Mutating a minibinder against the FMN reductase NtaB

A proline sits in a surface loop of the target, FMN reductase (NADH) NtaB, with its ring lying between two helices of a 93-residue minibinder. The structures here are computer models, so every effect on binding is a prediction and none is a measurement.

Target sequence: MDSLEAFLKAWGSYPTGVSVVTSIEPDGSVHGMAANGINSVSLDPLLVLVCVGHNRNSYPLIKEAGRFAINILSQEQQAIASYYAGPAEARNADFDVAFTYTDSGAAFIDGSIASMDCRTVNEHVEGDHTVFIGAVERIDVNDGEALAYSQGKFGRVVMDDA

Starting binder: MSEEEELFEASKEKLLEILEEKGLTAEEFKEEYEKIKRYNLNGTSPDEEEEKKAAEIFKKMYEFYKENKFESVKFNAAYFYLLMDAIIEELAR

Structure prediction before any mutation:
């Protein structure tokens, strides 16, 4: 009945892929944020957006670095999705997420079906989030089927018979 | 019963024990976990007290998992997260 709760449940009814937005911390380690608030913005130039809440640890990292990477997860990466989307204080060093680093120093999550290295070219403060607009400088696209998210659960996309 | 099935059943029993100690039903915990995922995926942080409580349950389950893995079951931290997802869904029906 609470309008915030209804809003979040309504968006939960909109099936999405799953992404992890990666940023580099001052000590050089990779910080990850599970995120559905991403979208394509422009094809000329190639622009994307990511919506980042001001209370997220990624927010100051992205704002100070002027960069972020988007990693679209495969069906084989549900554990990575649960790790980043679950309770942050439960994250532990035994979970060794593997990365490949770009020329800009961005971290791509190995095994992602797509990764994009983005330079922030604009930002818009919108309530309790900032919409970061990124110019895409490197794109890796790999074989694999996307991990899906709907109604609090990770899953698979099942296509109609051909 | 295979070692994977034994770990799965033992993990369900352990989670129920921890939830009972904290005064939570499996359904309530599933709803809290889903809320945390919704907030995180929406690019915001969940309530700090709620996240700490869920994190404590996950930490206790991970310690149990490390102590009770069987030789033939491939141990790694990634499998733990798949196990947690599966047992939470089953216990809440």
């Amino acid at each position: 009945m609470d309008s915030l709760e209804a809003f979040l449940k309504a968006w939960g009814s909109y099936p999405t892929g799953v992404s992890v937005v990666t940023s580099i911390e001052p000590d050089g380690s990779v910080h990850g944020m599970a995120a559905n608030g991403i979208n394509s913005v422009s094809l000329d130039p190639l622009l994307v957006l990511v919506c980042v809440g001001h209370n997220r640890n990624s927010y100051p990292l992205i704002k100070e670095a002027g960069r972020f990477a988007i990693n679209i997860l495969s069906q084989e990466q549900q554990a990575i999705a649960s790790y980043y989307a679950g309770p942050a204080e439960a994250r532990n060093a035994d979970f060794d997420v593997a990365f490949t680093y770009t020329d800009s120093g961005a971290a791509f999550i190995d095994g992602s079906i797509a990764s994009m290295d983005c330079r922030t070219v604009n930002e818009h403060v919108e309530g309790d989030h900032t919409v970061f607009i990124g110019a895409v400088e490197r794109i890796d696209v790999n074989d694999g089927e996307a991990l899906a998210y709907s109604q609090g659960k990770f899953g698979r996309v099942v296509m109609d018979d051909a | 019963m295979s070692e994977e099935e034994e770990l799965f059943e033992a993990s369900k029993e352990k989670l129920l024990e921890i939830l009972e100690e904290k005064g939570l039903t499996a359904e309530e915990f599933k709803e809290e976990y889903e809320k945390i995922k919704r907030y995180n995926l929406n690019g915001t942080s969940p309530d700090e007290e709620e996240e700490k409580k869920a994190a404590e349950i996950f930490k206790k389950m991970y310690e149990f998992y490390k102590e009770n893995k069987f030789e033939s079951v491939k141990f790694n931290a990634a499998y733990f997260y798949l196990l947690m997802d599966a047992i939470i869904e089953e216990l809440a029906r």

The proline is target P87, in a stretch from A85 to A90 that meets the binder's second and third helices. The end of the second helix and the loop after it run past target N36, G53, N55 and R56. The fourth helix lies against target Q78, S82, Y83 and F95. Each variant is made from the best design so far and compared with it, and all mutations are in the binder.

The first variant combines I36R and L41I and is predicted to bind much worse. Both positions are in the second helix. I36 packs against target G86 and P87, whereas the arginine finds no stable partner. I41 keeps the leucine's backbone hydrogen bond with target N36, but its branched side chain gives up target A34 and picks up A85 and F154. Nearby, binder N40 loses its hydrogen bond to the backbone of target G86. A long, charged side chain seems a poor match for a glycine and a proline ring, though either mutation could be responsible. Neither is kept.

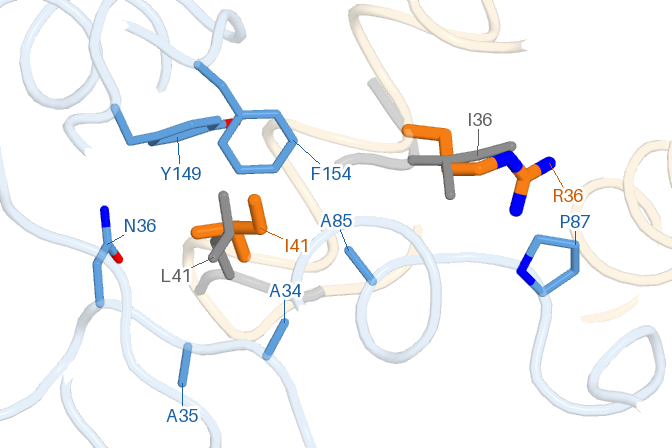
L41I and I36R near target A34, A35, N36, A85, P87, Y149 and F154, with old side chains in gray, new ones in orange and target residues in blue. The close-ups each come from a single predicted structure, whose polar contacts are dashed; the text goes by what most predictions agree on, which may be fewer bonds.

L82F, in the fourth helix, is predicted to be harmful. The leucine rests on target Q78 and A79, and the phenylalanine makes no lasting contact with the target. Both are hydrophobic, so the likely problem is shape: a flat, rigid ring may not settle where the smaller leucine does. L82 stays.

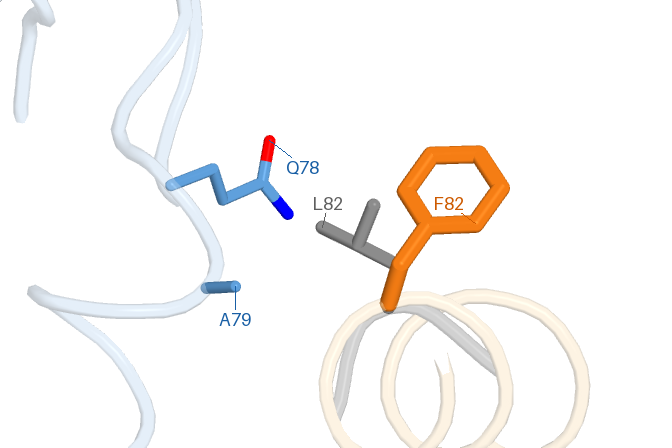
L82F beside target Q78 and A79.

Pairing I36R with L82H gives a variant predicted to bind much worse. R36 only grazes target A85 and P87, and the hydrogen bond from binder N40 to target G86 disappears again. H82 still packs on target Q78 but loses A79. Each mutation replaces an aliphatic side chain with a more polar one and thins the packing, so the cost cannot be assigned to just one. Both are dropped.

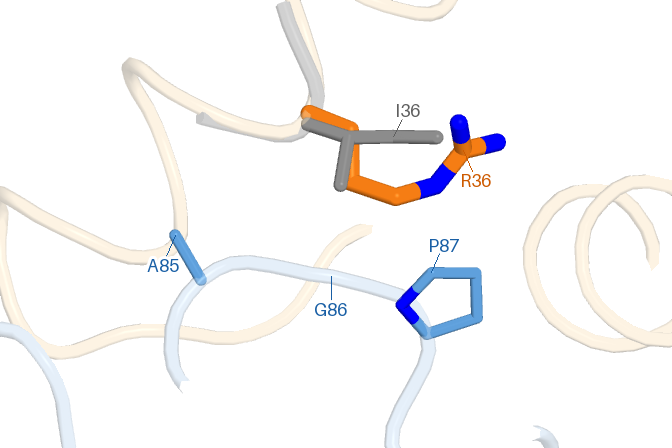
I36R beside target A85, G86 and P87.

With F58K, in the third helix, the binder is predicted to bind much worse. The phenylalanine covers target P87 and A90, while the lysine leaves the proline and only brushes A90. Binder I36, K37 and K52 also lose contacts along the same stretch of the target. Aromatic rings pack well against proline, and a flexible, charged chain probably cannot supply that broad nonpolar face. F58 remains.

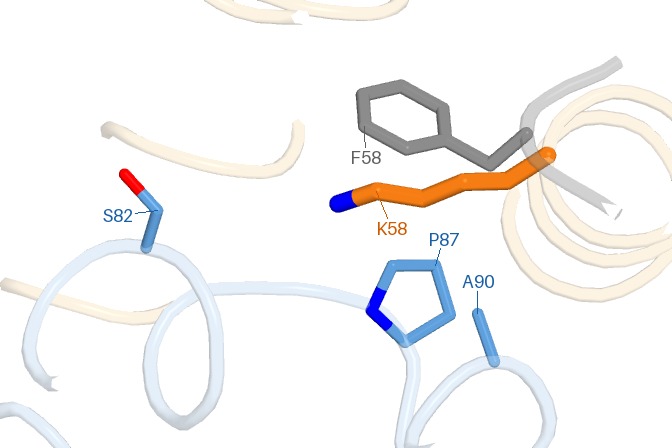
F58K with target S82, P87 and A90.

E51L, earlier in the same helix, is predicted to be very harmful. The glutamate packs on target P87 and A88 and accepts a hydrogen bond from the A88 backbone. Leucine keeps only the proline contact, and binder K52 and A55 lose their packing on target E89 and A90, respectively. The position appears to need a polar group that can hydrogen bond to the start of this short target helix. The leucine is discarded.

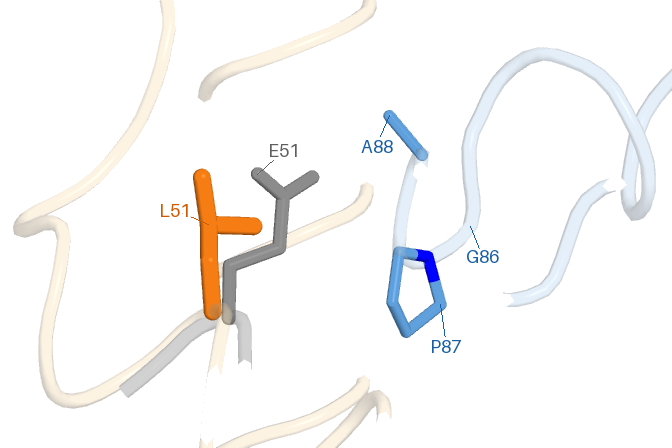
E51L next to target G86, P87 and A88.

The variant with G43E and A54E is predicted to bind worse. G43, in the loop after the second helix, makes a backbone hydrogen bond with target G53. With glutamate there, the bond is gone and the residue makes only glancing contact with target L8, N36 and Y149. In the third helix, E54 packs on target P87 as the alanine does. Glycine may allow a close approach or a backbone turn that glutamate hinders, but the extra charge beside the proline could also matter. The starting design is still the best design so far.

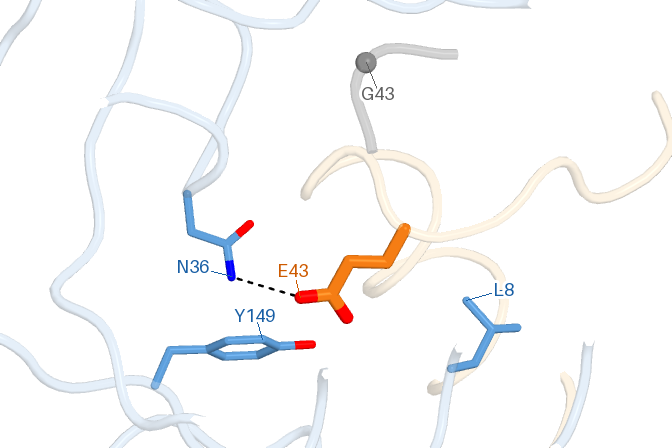
G43E with target L8, N36 and Y149, shown with the old binder laid onto the new pose.

I36A together with S45R is predicted to bind much worse. In the binder loop, R45 keeps the backbone hydrogen bond to target N55, loses the serine's side-chain bond, packs on N55 and R56, and hydrogen bonds to N57. A36, however, no longer holds onto target G86 or P87. Binder K37 also loses target A85, and N40 loses G86, as in both I36R variants. This recurring pattern suggests that isoleucine helps seat the second helix, although position 36 is never mutated alone. Neither mutation is carried forward.

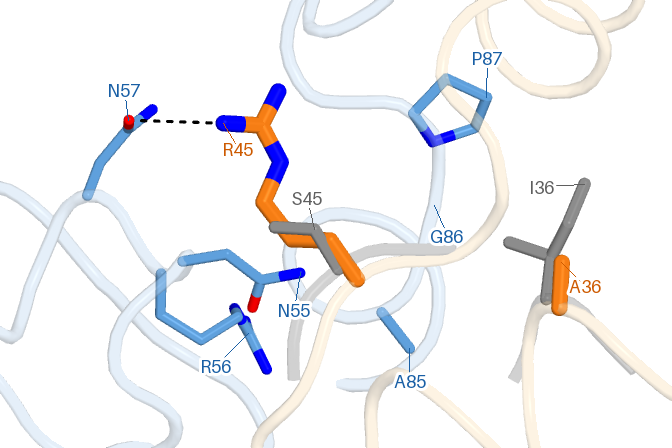
S45R and I36A with target N55, R56, N57, A85, G86 and P87.

Two neighboring loop mutations, T44S and S45K, are predicted to be helpful. T44 hydrogen bonds to target N55, whereas S44 uses its backbone to bond with target R56. K45 keeps the backbone hydrogen bond to N55 and packs against that residue in place of the serine's side-chain bond. Binder N42 also gains a side-chain hydrogen bond to target H129. The loop may sit more comfortably along this polar edge, but the gain belongs to the pair and cannot be divided. This variant becomes the best design so far.

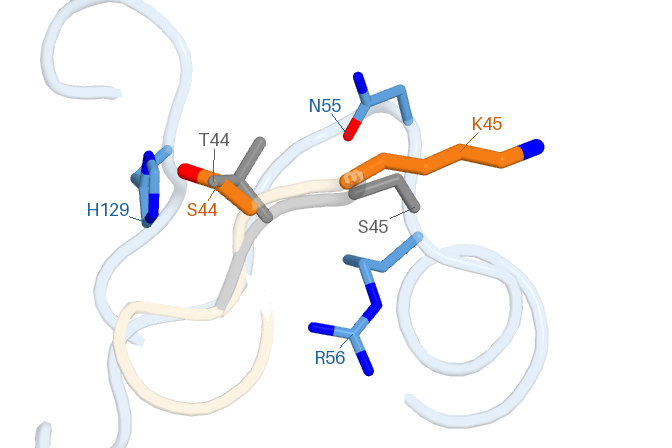
T44S and S45K with target N55, R56 and H129.

On that new background, Y81F is predicted to bind worse. In the best design so far, this fourth-helix tyrosine packs on target S82, Y83 and F95, and its hydroxyl hydrogen bonds to N92 and the backbone of A90. Phenylalanine stays against S82 and Y83 and touches A90, but it loses F95 and cannot make the hydrogen bonds. Since the hydroxyl is the only chemical difference, it probably anchors the ring. Y81 is retained.

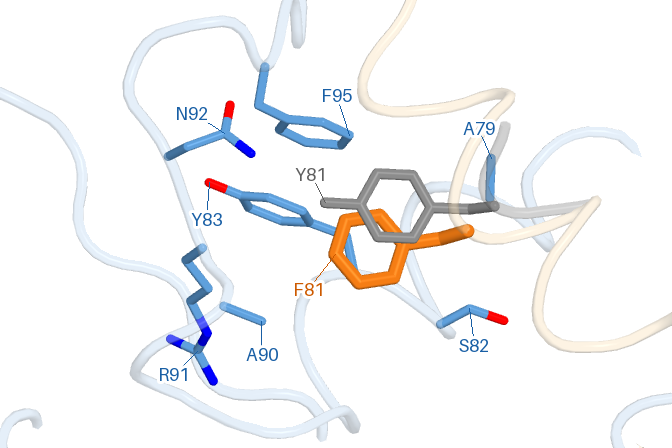
Y81F among target A79, S82, Y83, A90, R91, N92 and F95.

S44A with E51S is predicted to be harmless, leaving binding about the same. A44 keeps the backbone hydrogen bond to target R56, which needs no side-chain hydroxyl. S51 gives up the glutamate's contacts with target P87 and A88 but hydrogen bonds to target E89. Binder F58 and Y81 lose their contacts with target A90. Set beside E51L, this suggests that hydrogen bonding matters more than charge or length at position 51, although the background differs and S44A could mask a cost. With no gain, the best design so far is unchanged.

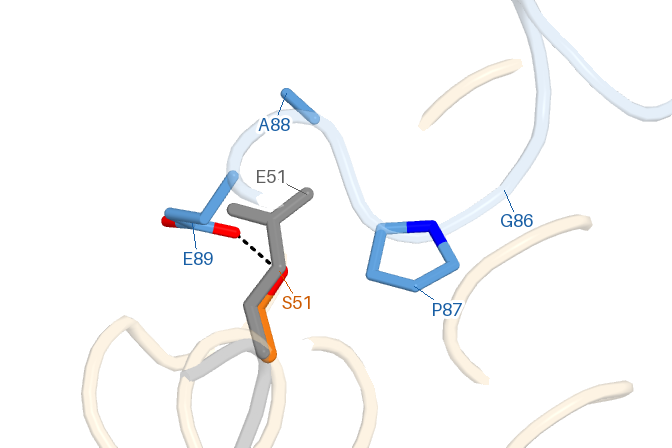
E51S next to target G86, P87, A88 and E89.

Y81I is predicted to be harmful. Isoleucine preserves the packing on target S82, Y83 and F95, yet has no way to hydrogen bond to A90 or N92. Binder K37 also comes away from target F154. Aromatic and aliphatic replacements both fall short here, which points to the missing hydroxyl as the shared cause. The tyrosine stays.

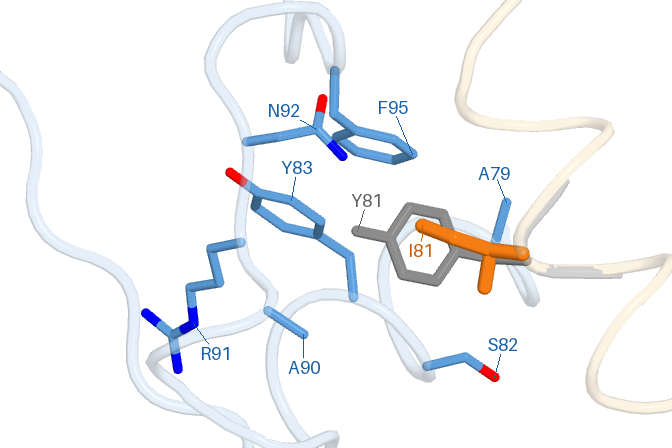
Y81I among target A79, S82, Y83, A90, R91, N92 and F95.

One turn along the fourth helix, D85Q is predicted to bind worse. The aspartate hydrogen bonds to target Q78 and S82, and the glutamine holds only S82. New contacts from binder K59 to target E89 and from Y81 to target N92 evidently do not compensate. A short carboxylate seems better placed to bridge these donors than a longer, neutral amide. D85 is kept.

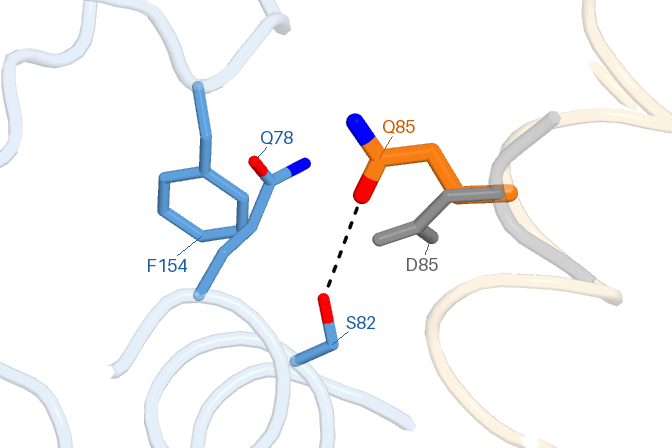
D85Q with target Q78, S82 and F154.

R38Q, in the second helix, is predicted to bind better. The arginine only packs on target L8, while the glutamine keeps that packing and adds a hydrogen bond to the L8 backbone. The shorter, neutral side chain probably suits this leucine better and puts its amide within reach of the main chain. The improvement comes despite the loss of the salt bridge between binder E89 and target K153. R38Q joins T44S and S45K in the best design so far.

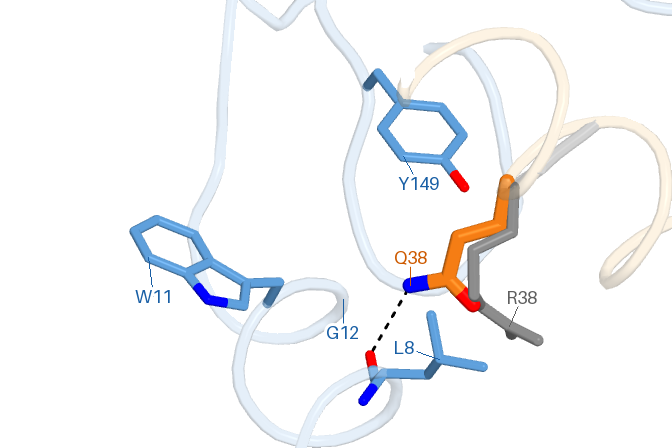
R38Q near target L8, W11, G12 and Y149.

The combination of K37M and A77P is predicted to be harmful. M37 packs on target A85 and F154 like the lysine, but lacks the amino group that hydrogen bonds to the backbone of target G152. P77 keeps the alanine's contacts with target D94 and F95, though proline can strain a helix. Binder I36, L41 and A55 each lose some packing, while the salt bridge to target K153 returns. Either the lost hydrogen bond or the proline could explain the result, and both mutations are set aside.

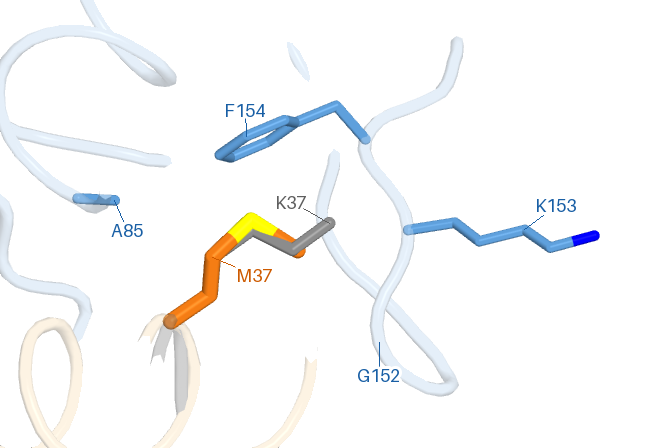
K37M with target A85, G152, K153 and F154.

E34F, in the second helix, is predicted to bind worse. The glutamate packs on target G152, and the phenylalanine extends this to Q151. Meanwhile, binder Q38 loses its packing on target L8 and L41 loses F154. The bulky ring may nudge the helix out of place, though the contacts at position 34 do not themselves explain the decline. E34 stays.

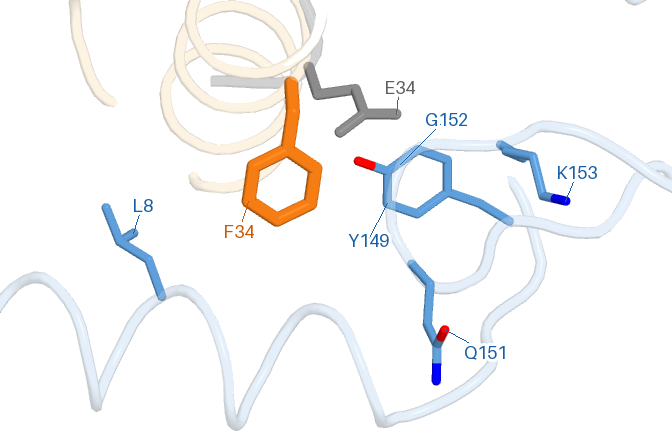
E34F near target L8, Y149, Q151, G152 and K153.

The best design overall carries R38Q, T44S and S45K. It is predicted to bind better than the starting design, and its interface is modeled with confidence.

Final binder: MSEEEELFEASKEKLLEILEEKGLTAEEFKEEYEKIKQYNLNGSKPDEEEEKKAAEIFKKMYEFYKENKFESVKFNAAYFYLLMDAIIEELAR

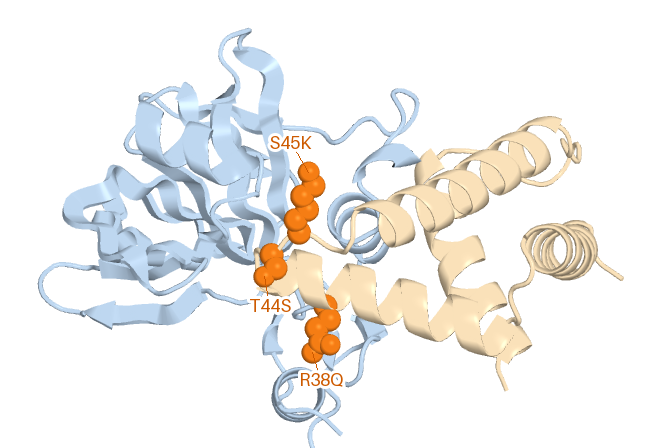
The final complex, with the target in pale blue, the binder in pale orange and the side chains that differ from the start as orange spheres.

For this target, the predictions favor nonpolar cover for P87 and its neighbors, supplied by an aromatic ring at binder position 58 and probably by isoleucine at 36. Position 51 seems to need a hydrogen-bonding side chain, either glutamate or serine. On the fourth helix, they favor tyrosine at 81 for both packing and its hydroxyl, leucine at 82 against target Q78 and A79, and aspartate at 85 between target Q78 and S82. Near target L8, glutamine at 38 is preferred to arginine.

In the binder loop, the predictions favor a small residue at 44 paired with lysine at 45, along target N55 and R56. K37, L41 and G43 are sensible to keep for their hydrogen bonds to the target backbone, though each is mutated only alongside another position. They disfavor long, charged side chains in place of the nonpolar cover on P87, phenylalanine at 34 or 82, and purely hydrophobic replacements for the hydrogen-bonding residues at 51 and 81.